Side-chain preferences of a minibinder against Corallococcus elongation factor Tu

The target is elongation factor Tu from Corallococcus, the bacterial protein that delivers aminoacyl-tRNA to the ribosome. The sequence used here may represent a single domain of it.

Target sequence: MRERLLIRAVVRLLTPEEGGSHGPMGKEFRPNWNIGSRADDGQMALDGGFVTLDDAGPLVPGQEKEAVIEPLLSEPWLHVAQGMEIPMHAGARVIGSARVLEIVWD

The starting design, an 85-residue minibinder, is: MSEEVKKKLKEAKKILKELQEVAKKKKLDYEKVDYLLMQWLIVIYGEDGPEGMGYEPPKTDEQYREILRTAIHQTKRYIKELEKQ

Here is the predicted structure of the unmutated complex.
Amino acid sequence: MRERLLIRAVVRLLTPEEGGSHGPMGKEFRPNWNIGSRADDGQMALDGGFVTLDDAGPLVPGQEKEAVIEPLLSEPWLHVAQGMEIPMHAGARVIGSARVLEIVWD
Amino acid sequence: MSEEVKKKLKEAKKILKELQEVAKKKKLDYEKVDYLLMQWLIVIYGEDGPEGMGYEPPKTDEQYREILRTAIHQTKRYIKELEKQ
């Protein structure tokens, strides 16, 4: 049976003043993340990771909440560790970030 | 390899080819790219892929190029994972 990687983190949405444009997020959402992946041409590529807030939500601009990130594919995330800050994207646009609290294998 | 995995692999390879073809164009057909990006989300995230995404469509040529790069990257990795099964 294959274990799956889960990441406990504090997730934050940017405010409009910080350049954010996304409204409130529900309890579950499926953003892209900049964890340092590169496309074949060496340019930045993003990886998917599903977010489930610990509470019912919503997550509003400027707010931080504890959440679980479930990587779409675990292999790209193996270098992610406690204390890292990883940018969160809606499509290509940065809308927030996460600070990693704990790595869990489930 | 199960029949379910073979079907997913065929779908992923199809969308990868289509994404690569539009990404090669010097001038992007944004309506076609928007359609393919929605199909990519379904292929990678499943039937409910676009729902709950908070997905913001690209607005500039640079943003279109960035998300196409990501879609190709994720689809290639997804294919590699499927081929291991």

The site on the target consists largely of loops, including S37 to L46, L72 and L73, and G91 and A92. Strands contribute N32, D47, F50, A90 and R93, and a helix supplies E75 and P76. The binder meets this surface mainly with helix 3, assisted by helix 2 and the loop between them. All structures and outcomes described here are computed, from an assessment of the predicted interface, and none is measured.

1. The first mutant carries R77F in helix 3, where the arginine forms a salt bridge with target E75 and rests against P76. Its predicted affinity is higher than that of the starting design, and it becomes the current lead. The phenylalanine lies against target L73, E75 and P76, while binder K80 takes over the salt bridge to E75 and binder Y78 gains contact with L73. Polar links to target R2, R30 and Q43 are lost, but an aromatic ring covering leucine and proline probably more than compensates.

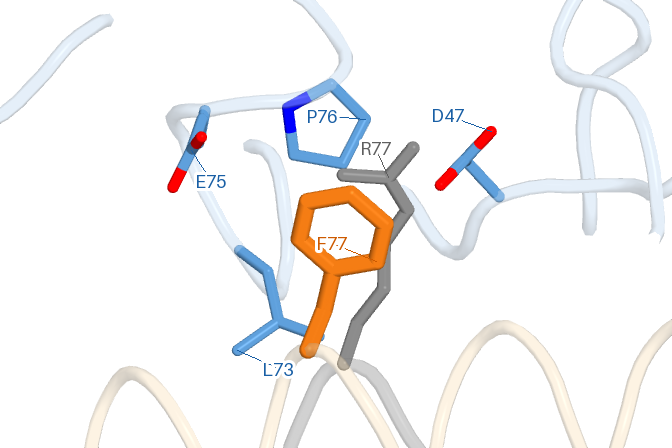
R77F, with the old side chain in gray, the new one in orange, and target residues D47, L73, E75 and P76 in blue. Throughout, dashed lines are the polar contacts of just the one model drawn; only those that persist from model to model count as bonds in the text.

2. R69Q replaces a helix 3 arginine that lies along target A39 and Q43 and hydrogen bonds to the backbone of M44. Following this substitution, the complex is predicted to be far less stable, and R69 is kept. The mutant cannot be placed reliably on the target, so its contacts are unknown. Glutamine may be too short to reach the backbone, and it offers no positive charge to a target loop bearing D40 and D41.

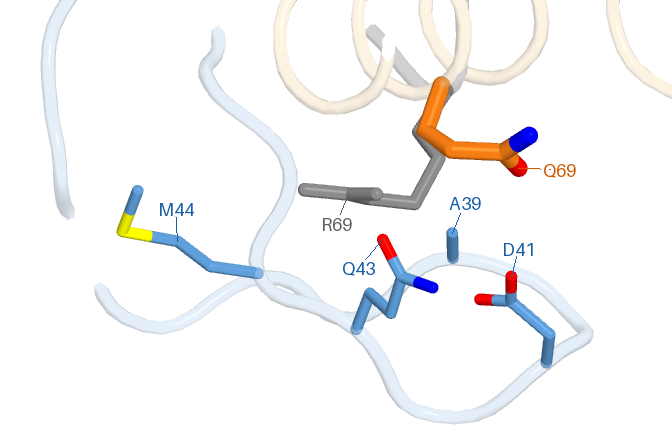
R69Q beside target A39, D41, Q43 and M44.

3. D48N removes the charge from a binder loop residue that only grazes target R30 in the current lead. The computed effect is neutral for binding, and the substitution is not carried forward. Asparagine grazes R30 in the same way, while binder F77 loses contact with target L73. So marginal a contact presumably gains little from the charge.

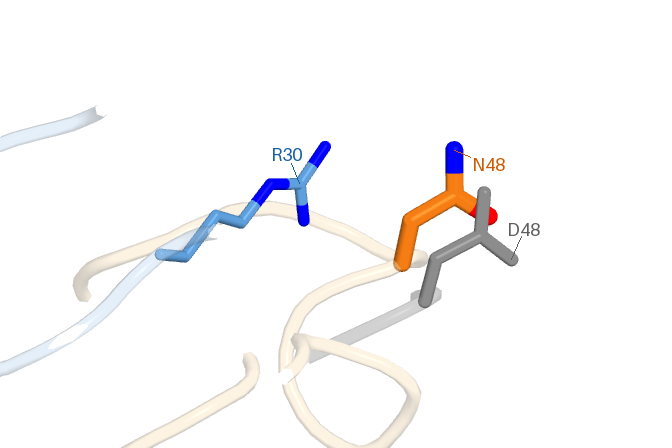
D48N beside target R30.

4. Q63M alters a helix 3 glutamine that sits against target A92. Once it is made, the binder is expected to grip the target more loosely than the current lead does, so Q63 stays. Methionine still meets A92, and the hydrogen bond between binder Y45 and target N32 disappears. The local contacts offer no clear explanation for the decline.

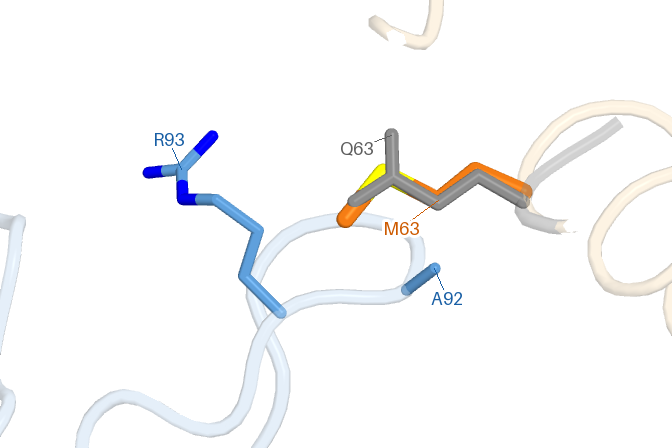
Q63M with target A92 and R93.

5. I67M exchanges a helix 3 isoleucine that contacts target G91 and A92. Predicted affinity is greatly improved, and this mutant becomes the current lead. Methionine has the same partners, and the gain comes although binder Y45 loses its hydrogen bond to target N32 and binder F77 its contact with target L73. The contacts alone do not account for it. Since glycine and alanine leave the target backbone exposed, a flexible, unbranched side chain may settle against it more closely than isoleucine can.

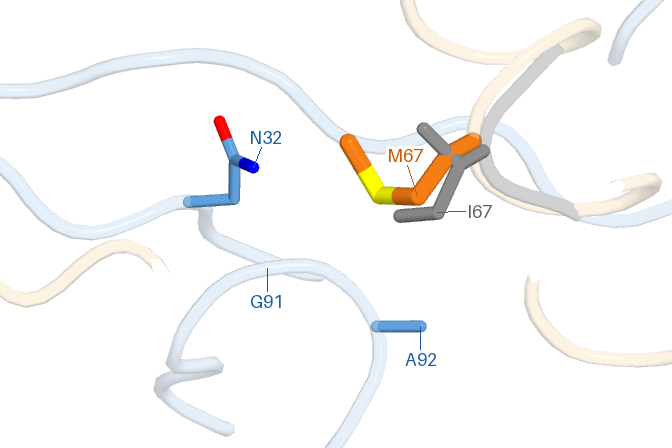
I67M with target N32, G91 and A92.

6. Q74Y replaces a helix 3 glutamine that hydrogen bonds to target N32 and the backbone of L46 while resting against D47. The mutant's modelled affinity is far lower than that of the current lead, which is retained. No dependable bound arrangement emerges. A glutamine amide can donate and accept hydrogen bonds within a small space, and the bulky tyrosine ring probably cannot reproduce that geometry.

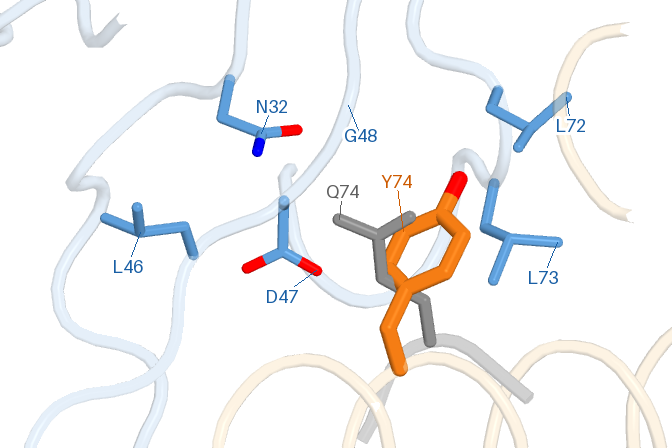
Q74Y among target N32, L46, D47 and G48.

7. H73Y changes the adjacent binder histidine, which hydrogen bonds to target S37 and D47 and also touches A45. Following the substitution, the modelled complex is less stable, and H73 is kept. Tyrosine preserves all these interactions, so they do not explain the result. Elsewhere, binder F77 regains target L73, but binder E66 leaves target M44 and binder K80 loses its salt bridge to target E75. Accommodating the larger ring may shift the helix at a cost to its other contacts.

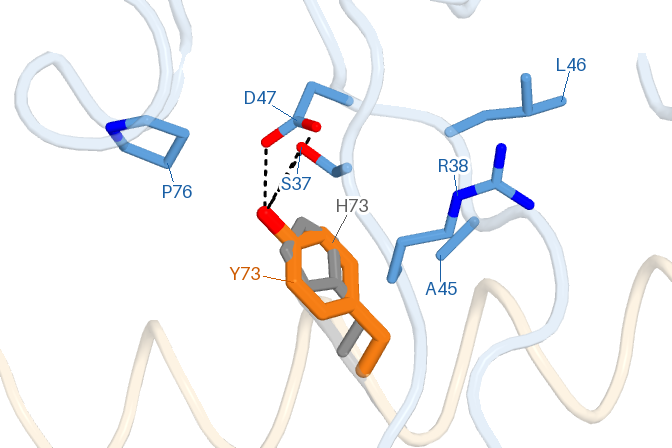
H73Y among target S37, A45, L46 and D47.

8. E56T alters a binder loop glutamate that forms a salt bridge with target R93 and lies against A90. The predicted effect is strongly unfavorable for binding, and E56 remains. Threonine scarcely reaches R93. Binder Y45 and Y55 also part from target F50 and G91, respectively, although contacts with target P31 and L73 appear. The salt bridge likely anchors the loop and helps hold these tyrosines in place.

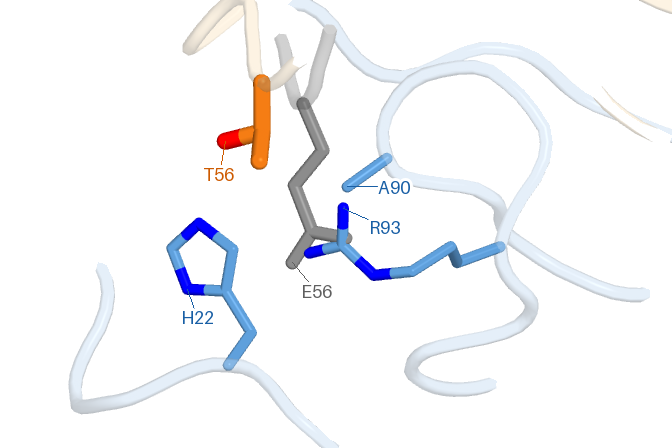
E56T with target H22, A90 and R93.

9. Q74K puts lysine in place of the glutamine that hydrogen bonds to target N32 and the L46 backbone. With this change, the binder is expected to hold the target far more loosely than the current lead does, and Q74 stays. The mutant's position on the target is too uncertain for contacts to be assigned. Lysine might seem suited to nearby target D47, but its side chain cannot accept a hydrogen bond. Together with Q74Y, this suggests that the site depends on the size and bonding pattern of the amide.

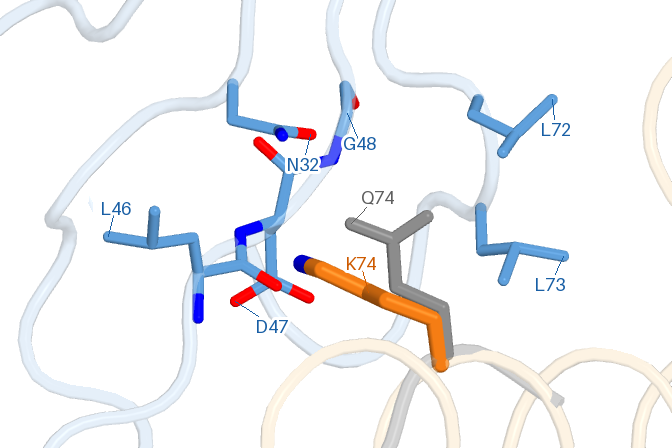
Q74K, laid onto the earlier design's pose, with target N32, L46, D47 and G48.

10. R69E reverses the charge of the arginine that contacts target A39, Q43 and the M44 backbone. Computed affinity is severely compromised, leaving the current lead unchanged. The prediction does not settle on a reliable complex. Glutamate cannot donate arginine's hydrogen bond and may be repelled by target D40 and D41. Because neutral glutamine also fares badly, however, losing the arginine is probably damaging enough without repulsion.

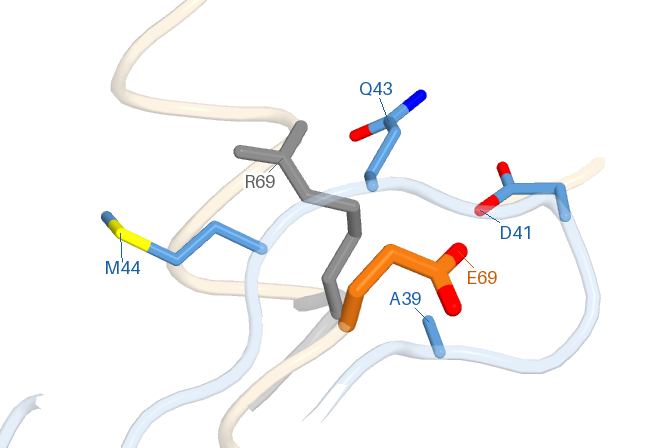
R69E beside target A39, D41, Q43 and M44.

11. E81L replaces a glutamate near the end of helix 3 that now only brushes target L73. The mutant's predicted affinity is lower than that of the current lead, so E81 is retained. Leucine makes equally slight contact, and the interface shows no evident cause for the loss. A hydrophobic side chain may simply remain exposed here, where a charged one is better suited.

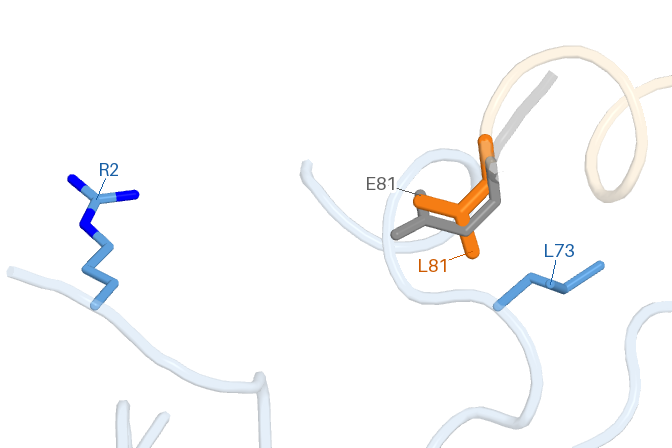
E81L with target R2 and L73.

12. M53L changes a binder loop methionine that leans on target R30. Following this substitution, the complex is predicted to be about equally stable, and M53 is kept. Leucine lightly touches target M25, F29, R30 and P31. These diffuse contacts may replace the original one, or the position may contribute little.

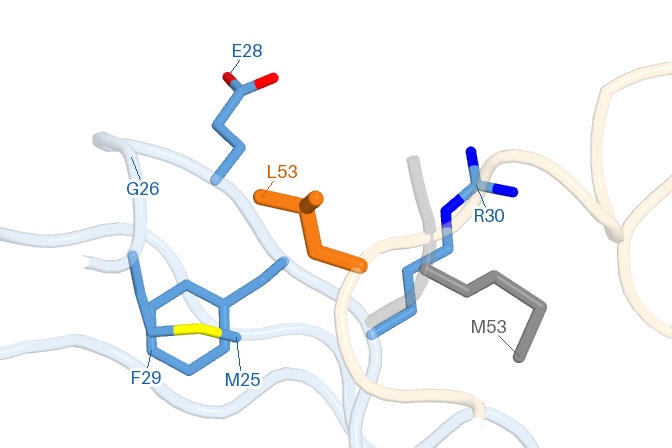
M53L near target M25, G26, F29 and R30.

13. M53E introduces a negative charge in place of the same methionine next to target R30. The modelled effect on binding is roughly neutral, and the current lead stands. Glutamate gives up the R30 contact and hydrogen bonds to the backbone of target G26. Tolerance of both leucine and glutamate suggests a peripheral position where different side chains find alternatives of similar value.

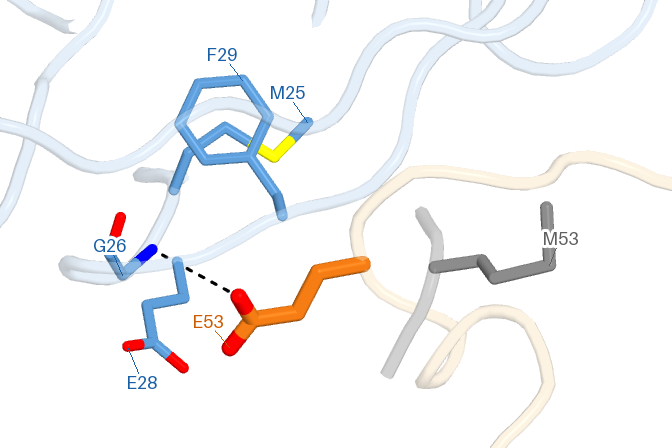
M53E, with the old binder laid onto the new pose, near target M25, G26, E28 and F29.

14. E66L replaces a helix 3 glutamate that sits against target M44 and A92. Once it is made, the binder is expected to grip the target more tightly, and this mutant becomes the current lead. Leucine keeps both partners and adds target L46, while binder Y45 gains contact with target R30. The neighbors of position 66 are nonpolar, so leucine probably fits among them without the cost of partly burying a charge.

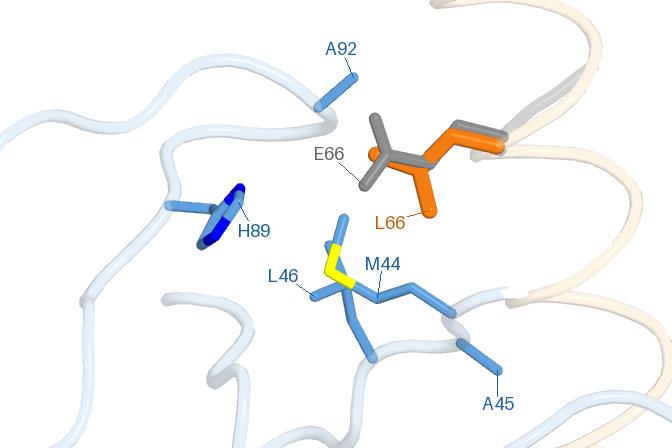
E66L among target M44, A45, L46 and A92.

15. Q63I places a branched hydrophobic residue where glutamine meets target A92. Predicted affinity is compromised, and Q63 is retained. Isoleucine maintains the A92 contact, but binder Y45, Y55 and E56 lose contact with target R30, G91 and A90, respectively. Both methionine and isoleucine thus disturb contacts elsewhere without gaining a partner, which suggests that glutamine helps position helix 2 and the loop.

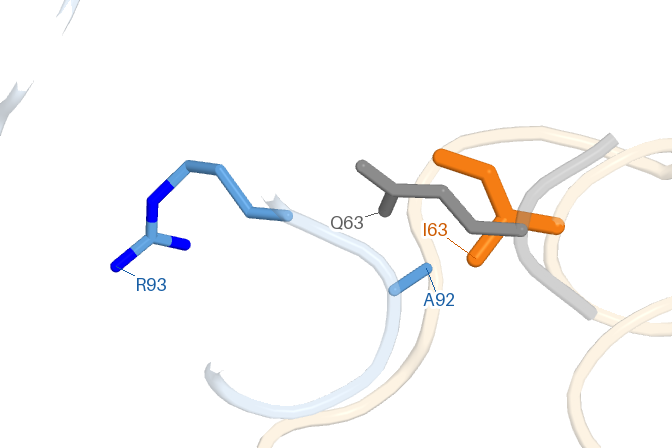
Q63I with target A92 and R93.

16. M53L is now made in the lead containing L66, where the methionine still rests on target R30. The mutant's computed affinity is about the same as that of the current lead, and the substitution is not adopted. This time leucine keeps the R30 contact. Similar outcomes with different contacts support the view that position 53 is permissive.

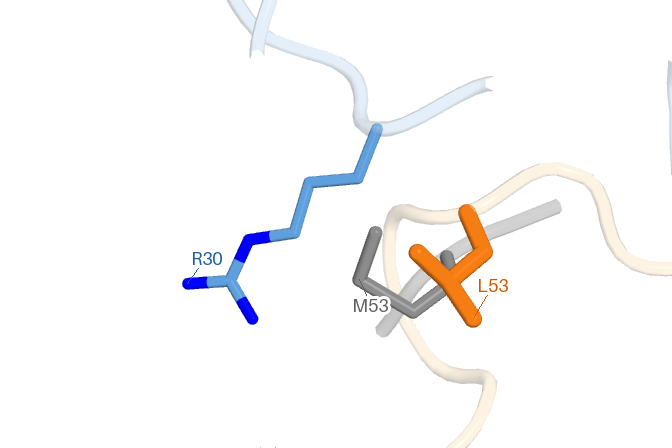
M53L beside target R30.

The best design in the series is R77F+I67M+E66L. It is predicted to bind far better than the starting design, and its interface is modelled with confidence.

Final sequence: MSEEVKKKLKEAKKILKELQEVAKKKKLDYEKVDYLLMQWLIVIYGEDGPEGMGYEPPKTDEQYRLMLRTAIHQTKFYIKELEKQ

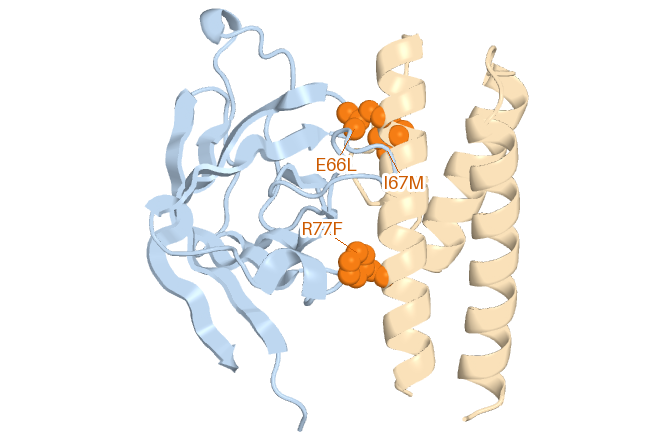
The final complex, with the target in pale blue, the binder in pale orange, and the side chains of R77F+I67M+E66L as orange spheres.

For this target, the predictions favor a helix that combines well-fitted hydrophobic side chains with specific polar anchors. They prefer leucine at binder position 66 against target M44, L46 and A92, flexible methionine at 67 over target G91 and A92, and phenylalanine at 77 against target E75 and P76, with nearby binder lysines pairing with E75. The binder's anchors are R69 for the target M44 backbone, Q74 for target N32 and the L46 backbone, and the loop residue E56 for target R93. Every replacement tried at these anchors carries a large predicted penalty.

The predictions also argue against enlarging binder H73 to tyrosine, and against the hydrophobic replacements tried at Q63 and E81, whereas positions 48 and 53 tolerate the changes examined. Added hydrophobicity is favored where it reaches more of the target's nonpolar surface, and is best avoided where it finds no new partner or displaces a polar anchor.